Student: A leucine on one of the target's loops sits amid a cluster of the binder's hydrophobic side chains. The target is a carbohydrate-binding protein from Ileibacterium valens, possibly a single domain of it.

Target sequence: MKVYVNLSDNFVSALSTFQTDGADIEVVLDQPIDLEKLKGYKVEGKDGINHLVYDAKQFNDWKDQTDKEKTIALEEQLLAQLTRNLALANATDEQAKKLVHQYPEWSGDSVSYKTDDRVGYKDKLYKVLQAHTSQATWTPDVSASLFTVIN

Starting minibinder, 94 residues: DEFFERYFDAPLEIFGERRYRGWRFRFAFNDTLYALLAEDEDGEQYYLFIDKDSPDARAISRLAAALLDPDLTPEEKKEIMEALADEFMRLLLR

The two are predicted to dock like this:
């Protein structure tokens, strides 16, 4: 059976049963294609005829590299989050008021707040004056013993 | 479909359909690829599979990610689905 493939970075990037553009490579299928393992296929020429050939080492090398890249990306995301959290915690009040939406939104649902915590409420930043467990009626804008606005 | 199963070994999830110039197009995906399943006026069937890492998949992947937003209105979801179909059609007709 004849099919048409496009390559990108030496991998099959597209496969079709009809010609799509001038970059298509006509290949003969000697066996059914496992489309979940498409990254393992390559074009090999023999006697002027191109064939689509599965290479298990190529697939496994690609999968191993892809899994490593996902792990590195997750680690970088975690490091960025930790760095951001540390920067927010160490920000001065002047710096913090410019970043209101990056601080947690106040919640009245029994959250444990500690002295000097910063919370957003109705687009303003508040600092916790004393440790307490939140209640729905103790909002930052009316609870002057518990919160002060950061101007 | 017996032809598909004979030559292609993959489960696909169909997520949309469009009719265009007497053709029927079905749009499908799995973990690694996008697929277009086309049938002409005479019932002849054509397949296009695109690896999600391909540059050709970039616009499709961006639109598919936009569908994951849980706050989409039905109108917004419909607009994104139409844009997805348009992108698949552009790849078919190039």
């Amino acid at each position: 059976m004849k099919v048409y493939v496009n390559l990108s970075d030496n991998f099959v990037s597209a496969l079709s049963t009809f010609q799509t553009d001038g970059a298509d490579i006509e290949v003969v299928l000697d066996q059914p294609i496992d489309l979940e393992k498409l990254k393992g296929y390559k074009v090999e020429g023999k006697d002027g005829i191109n064939h689509l050939v599965y290479d298990a080492k190529q697939f496994n090398d690609w999968k191993d590299q892809t899994d490593k890249e996902k792990t590195i990306a997750l680690e970088e995301q975690l490091l960025a989050q930790l760095t951001r959290n540390l920067a927010l915690a160490n920000a001065t009040d002047e710096q913090a008021k410019k970043l209101v939406h990056q601080y947690p939104e106040w919640s009245g649902d029994s959250v444990s707040y500690k002295t000097d915590d910063r919370v957003g409420y109705k687009d303003k930043l508040y600092k916790v004056l004393q440790a307490h467990t939140s209640q729905a009626t103790w909002t930052p804008d009316v609870s002057a013993s518990l919160f002060t606005v950061i101007n | 479909d017996e032809f598909f199963e004979r030559y292609f070994d993959a489960p696909l999830e169909i997520f949309g359909e469009r009719r265009y110039r007497g053709w029927r197009f079905r749009f499908a995906f799995n973990d690694t690829l996008y697929a277009l399943l086309a049938e002409d006026e005479d019932g002849e069937q054509y397949y296009l599979f695109i690896d999600k890492d391909s540059p050709d998949a970039r616009a499709i992947s961006r639109l598919a990610a936009a569908l994951l937003d849980p706050d989409l209105t039905p109108e917004e979801k419909k607009e994104i689905m139409e844009a997805l179909a348009d992108e698949f059609m552009r790849l078919l007709l190039r």

Tutor: That is the target's Leu35. Nearby, the binder's fourth strand pairs with the target's backbone from Ser13 to Thr17. All structures and binding effects here are predicted by computation rather than measured in a laboratory.

Student: Binder Tyr47, on that strand, rests against target Thr17 and hydrogen-bonds to it through its backbone. True or false: Y47F is predicted to cost some binding.

Tutor: True. The mutant has no reliable modelled pose. Only a hydroxyl is removed, and those hydrogen bonds come from the backbone, so the contacts do not explain the loss.

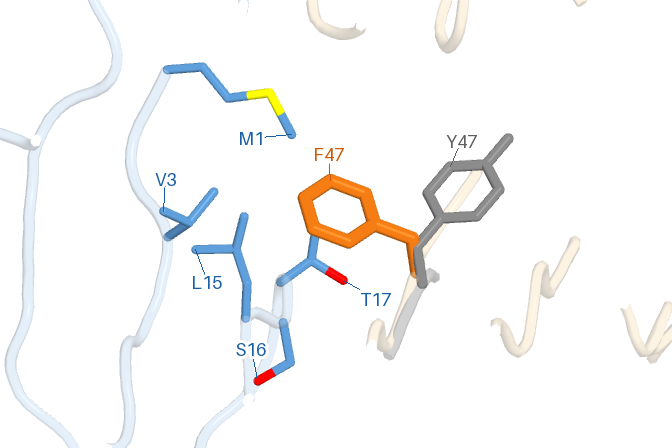
Y47F near target Leu15, Ser16 and Thr17, with the old side chain gray, the new one orange and target residues blue. In every panel, a dashed line is a polar contact in that particular model; the text follows the consensus of the predictions, so the two can differ.

Student: Binder Phe49, on the same strand, pairs with target Leu15 through its backbone and lies against Leu15 and Leu35. Is F49L expected to bind less well than the starting design?

Tutor: Yes, far less well, and its placement is uncertain. Leucine is hydrophobic too, so the ring's shape probably matters between these target leucines.

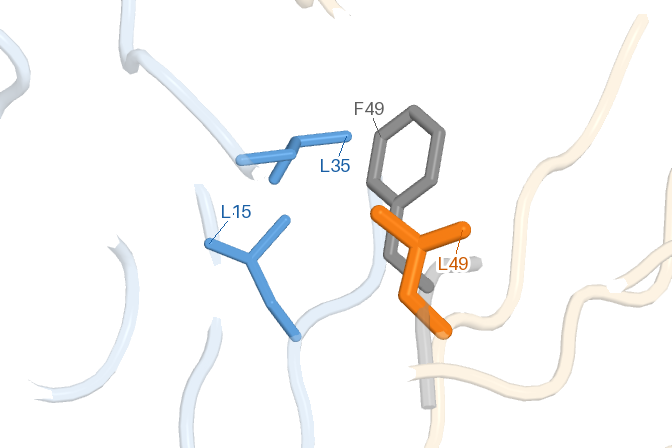
F49L with target Leu15 and Leu35.

Student: F49Y/R94K keeps a ring there and also replaces the binder's terminal Arg94, which forms a salt bridge with target Asp21. Is this a better predicted binder?

Tutor: No, a poorer one, without a dependable pose. A hydroxyl may be unwelcome among leucines, or lysine may bridge less well; the two effects cannot be separated.

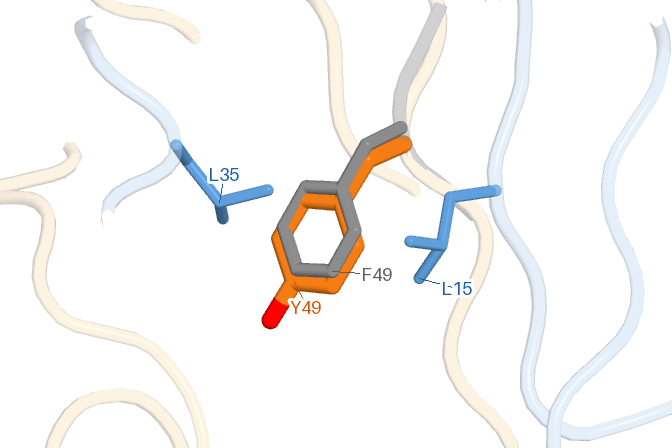
F49Y with target Leu15 and Leu35.

Student: Binder Phe4, in the first helix, touches target Leu35. Asp51, on the fourth strand, pairs with target Ser13 and forms a salt bridge with Lys39. How does F4V/D51Y affect the computed favourability of binding?

Tutor: It goes down sharply, and no trustworthy pose emerges. Valine may fall short of Leu35, or tyrosine may crowd the end of the strand.

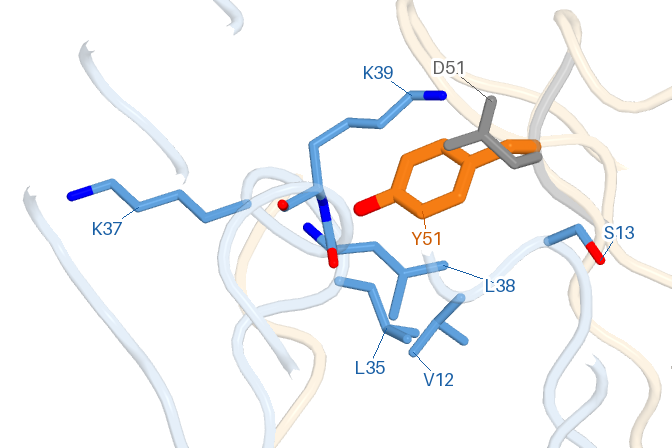
D51Y, laid onto the earlier design's pose, near target Ser13, Leu38 and Lys39.

Student: Binder Leu48, also on that strand, lies against target Ser16 and Phe18. True or false: L48K gives up some predicted binding.

Tutor: False; it gains binding and becomes the current lead. Lysine keeps those contacts and adds a hydrogen bond to target Thr20, though binder Pro11 loses touch with Glu36. A hydrocarbon stem with a polar tip seems to suit this partly polar patch.

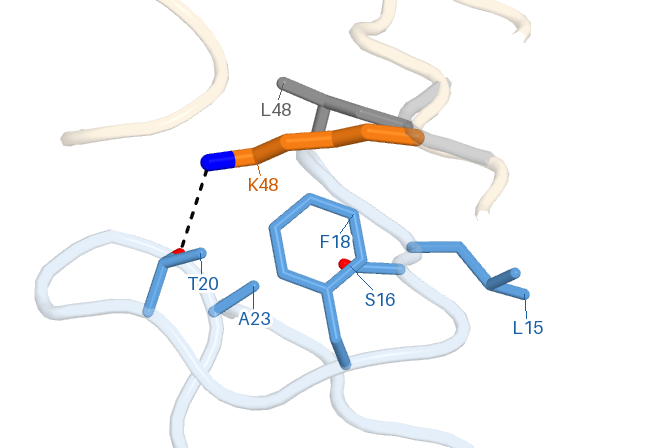
L48K with target Ser16, Phe18 and Thr20.

Student: L33A/K48R replaces that lysine along with binder Leu33, which touches target Leu35 from the third strand. Is it modelled to bind less well than the current lead?

Tutor: Yes, less well. Arg48 hydrogen-bonds to Ser16 and Thr20 and still meets Phe18, but Ala33 has no lasting contact with the target. Lost packing around Leu35 is the likelier cause, although neither replacement appears alone.

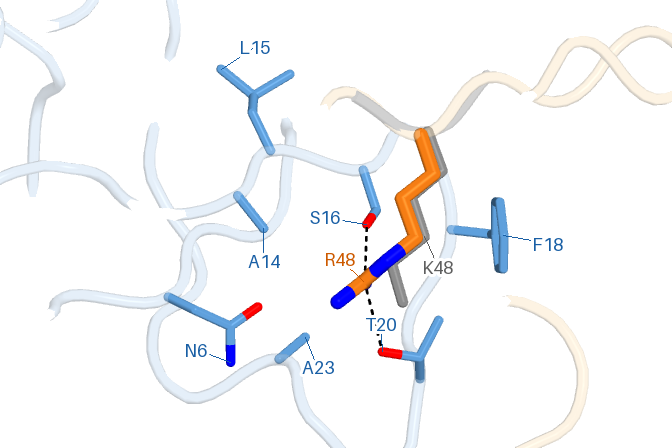
K48R with target Ser16, Phe18 and Thr20.

Student: Binder Asp9, in a loop, makes backbone hydrogen bonds with target Ile33 and Leu35 and sits near the like-charged Asp34. Leu91, in the third helix, has no regular target contact. Is D9E/L91V the better predicted binder?

Tutor: No, it is poorer. Glu9 keeps both the backbone bonds and the nearby like charge, and Val91 stays clear of the target. Binder Phe4 leaves Leu35 while Leu93 reaches Phe18, which offers no clear explanation.

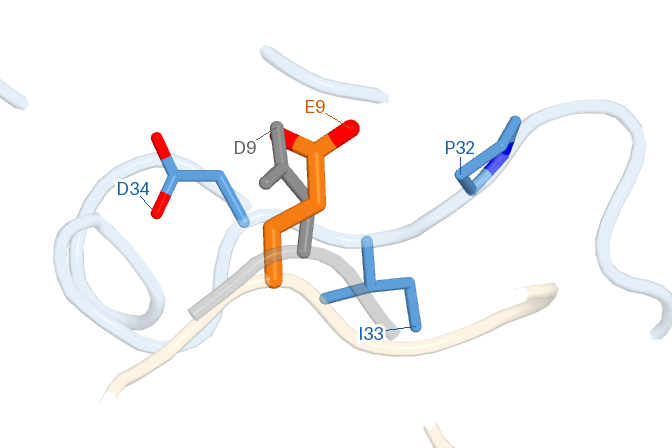
D9E with target Pro32, Ile33 and Asp34.

Student: In the current lead, binder loop residue Phe8 touches target Met1, Leu15, Thr17 and Leu35, while Ile50 on the fourth strand touches Ala14. What does F8M/I50L do to the computed favourability of binding?

Tutor: It lowers it. Met8 holds no consistent contact, Leu50 only grazes Ser13 and Ala14, and binder Phe4 leaves Leu35. A flexible methionine probably cannot cover what the broad ring does, though I50L may contribute.

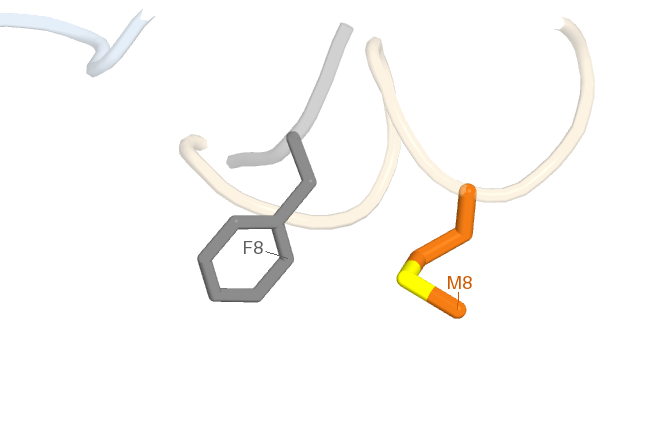
F8M, with the old binder laid onto the new pose and no target residue close enough to draw.

Student: Y47D/L91Q changes the binder tyrosine lying on target Thr17 and the helix leucine with no regular contact. True or false: predicted binding suffers.

Tutor: False; it improves, and this becomes the current lead. Asp47 keeps the backbone bonds to Thr17 without the packing, and Gln91 brushes target Phe18, Gln19 and Thr20. Binder Asn30 gains a hydrogen bond to Glu36 and Phe8 reaches Leu29, while Phe4 leaves Leu35 and Lys48 loses Phe18 and its Thr20 bond. Given Y47F, position 47 may prefer a polar group to a bare ring, but the credit could belong to Gln91.

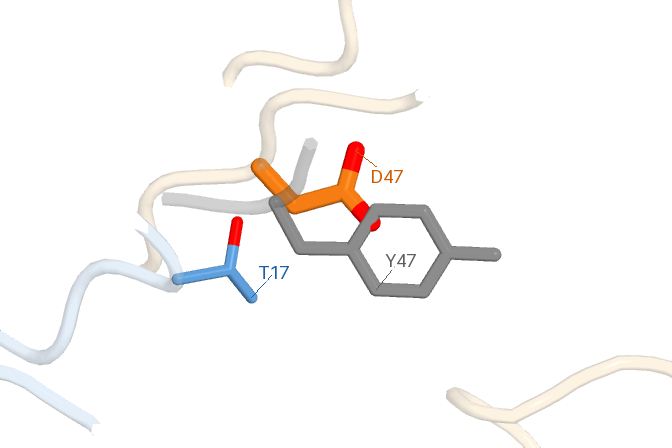
Y47D with target Thr17.

Student: Binder Asp53, in a loop, now only skims target Lys39 and Trp62, and Pro55, in the second helix, skims Ser8. Is D53W/P55A expected to bind less well than the current lead?

Tutor: Yes. Trp53 settles against Trp62 and Ala55 still skims Ser8, but the binder shifts. Its Tyr7 loses Met1 and the backbone bond to Ile33, and Ala10 leaves Leu35. The contacts gained apparently do not repay those losses.

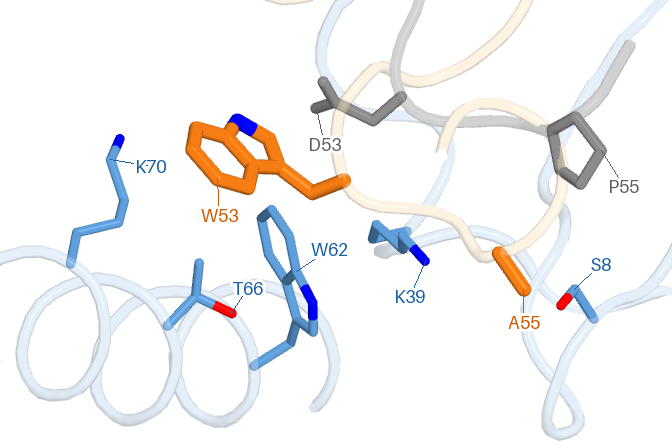
D53W/P55A with target Ser8, Lys39 and Trp62.

Student: Binder Thr32, in a loop, lightly touches target Leu35 and Glu36. Phe49 currently lies on Leu35 and pairs with Leu15. Does T32Y/F49K make a better predicted binder?

Tutor: No, a much poorer one, with no reliable pose. Placing a charge among leucines is probably costly, although the bulk of Tyr32 could also interfere.

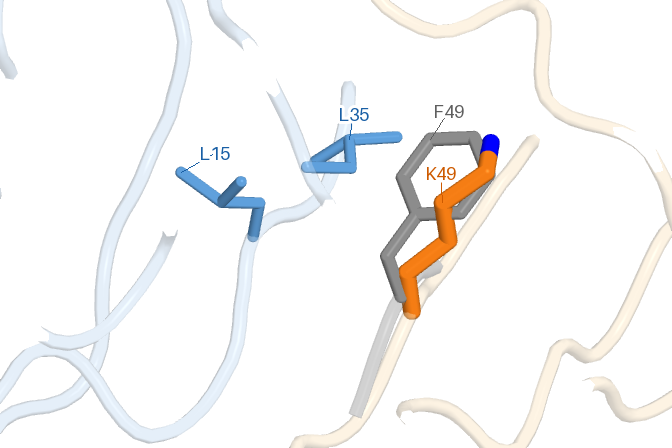
F49K with target Leu15 and Leu35.

Student: F49W/D51M replaces that same phenylalanine and binder Asp51, the partner of target Ser13 and Lys39. How does the computed favourability of binding respond?

Tutor: It goes down. Both keep their backbone pairing, but Trp49 lies on Leu15, Ser16 and Thr17 instead of Leu35. Met51 meets Val12, Ser13 and Leu38, while binder Asp53 takes over the salt bridge to Lys39. Tryptophan may be too large for the space by Leu35, though methionine could share the blame.

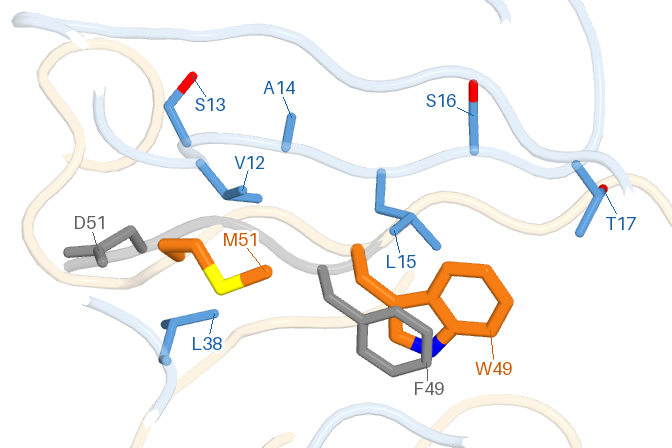
F49W/D51M with target Val12, Ser13, Leu15, Ser16, Thr17 and Leu38.

Student: F49V alone puts a small branched side chain where the ring meets target Leu35. True or false: it costs predicted binding.

Tutor: True. Val49 keeps the backbone pairing and touches Leu15 and Leu35, but binder Phe8 loses Met1 and Leu29, and Asn30 loses Glu36. Touching the same leucines is apparently not enough; the ring may also support its neighbours.

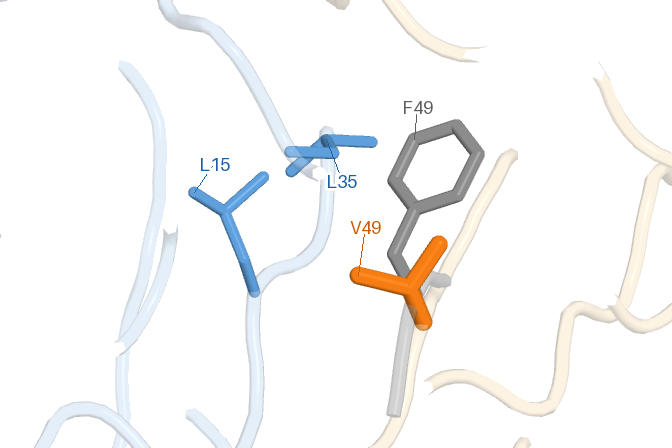
F49V with target Leu15 and Leu35.

Student: Binder loop residue Pro11 rests on target Glu36, and binder Leu33 on Leu35. Is P11L/L33R predicted to bind less well than the current lead?

Tutor: Yes, far less well, and it cannot be placed with confidence. Arginine brings charge into a hydrophobic cluster, and removing proline may loosen the loop. Either could be responsible.

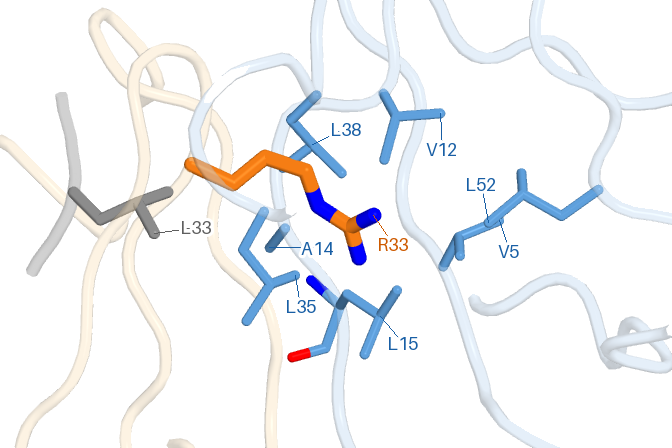
L33R, laid onto the earlier design's pose, near target Leu15, Leu35 and Leu38.

Student: Binder Tyr7, in the first helix, touches target Met1, Leu29 and Gln31 and bonds to Ile33 through its backbone. Y7F/L33E changes it together with the binder leucine on Leu35. Is that a better predicted binder?

Tutor: No, it is much poorer, with no settled pose. Mutants with either charge at binder position 33 fare badly, suggesting a need for hydrophobic packing, but the missing Tyr7 hydroxyl may matter too.

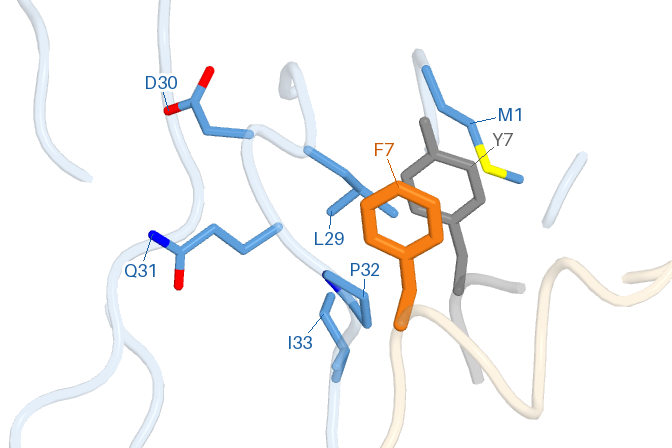
Y7F, laid onto the earlier design's pose, near target Met1, Leu29, Gln31 and Ile33.

Student: Binder Phe3, in the first helix, touches target Met1, and Phe49 still lies on Leu35. How does F3Y/F49L affect the computed favourability of binding?

Tutor: It falls steeply. Tyr3 makes no stable contact. Leu49 touches Leu15 and Leu35 and keeps its pairing, yet binder Phe8 and Asn30 lose the same partners as with valine. Since F49L alone also does badly in the starting design, it probably explains much of this.

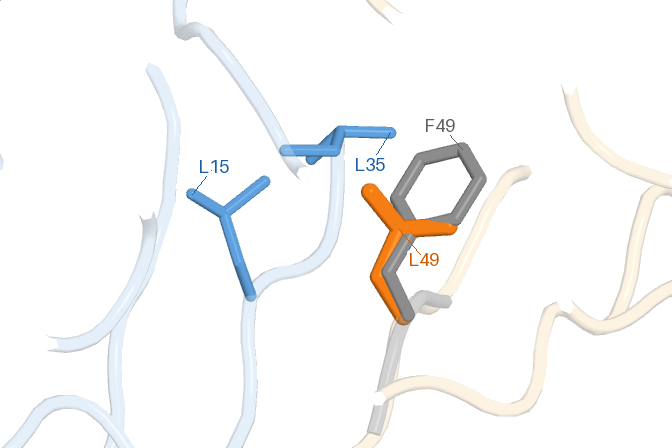
F49L with target Leu15 and Leu35.

Student: Binder loop residue Ala10 touches target Leu35, and Asp51 has its Ser13 pairing and Lys39 salt bridge. True or false: A10G/D51Q sacrifices predicted binding.

Tutor: False; it gains binding and becomes the current lead. Gln51 gives up the salt bridge but keeps the pairing, still touches Ser13 and Lys39, and hydrogen-bonds to the backbone of Val12. Gly10 hardly meets Leu35, but binder Leu12 now does, while Leu33 reaches Leu38 and Phe49 regains Leu15. Binder Phe8 loses Leu29, and Asn30 loses Glu36. Glutamine may offer a better-placed polar tip than tyrosine or methionine, or glycine may let the loop settle closer.

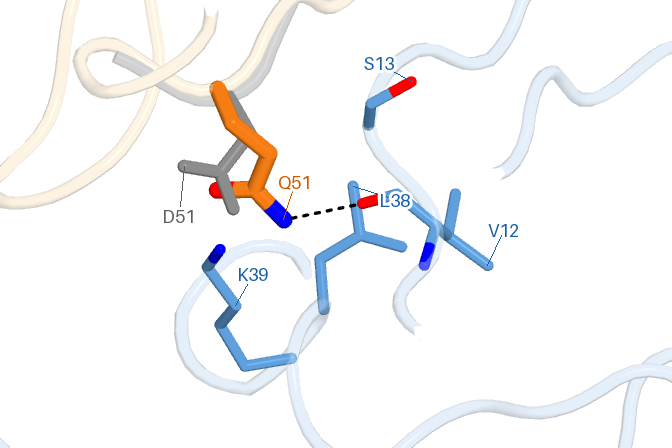
D51Q with target Val12, Ser13, Leu38 and Lys39.

Student: Which design is best overall?

Tutor: That one, carrying A10G/Y47D/L48K/D51Q/L91Q. It is predicted to bind far better than the starting design, with a confidently modelled interface.

Final sequence: DEFFERYFDGPLEIFGERRYRGWRFRFAFNDTLYALLAEDEDGEQYDKFIQKDSPDARAISRLAAALLDPDLTPEEKKEIMEALADEFMRQLLR

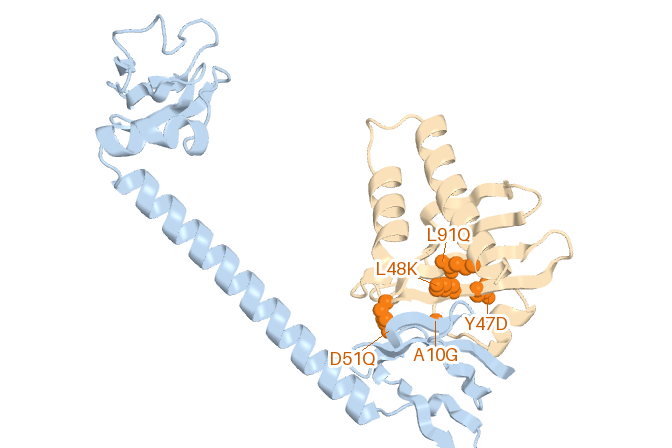
The whole final complex, with the target pale blue, the binder pale orange and side chains that differ from the start as orange spheres.

Student: What does this target want from a binder?

Tutor: The predictions favor backbone pairing on two fronts: binder positions 47, 49 and 51 with target Thr17, Leu15 and Ser13, and binder Tyr7 and Asp9 with target Ile33 and Leu35. They also favor a hydrophobic cluster around Leu35, including binder Phe8, Leu33 and especially Phe49, where no mutant with a replacement does as well. Binder Phe3 and Tyr7 cover target Met1, while Tyr46, Phe88 and Leu92 cover Phe18.

Along the strand, the predictions favor polar side chains: lysine at 48 near target Thr20 and, less certainly because they arrive with other replacements, aspartate at 47 and glutamine at 51. They suggest avoiding charge at 33 or 49, smaller side chains at 8 or 33, and bulky aromatics at 51 or 53, although those warnings all rest on paired replacements.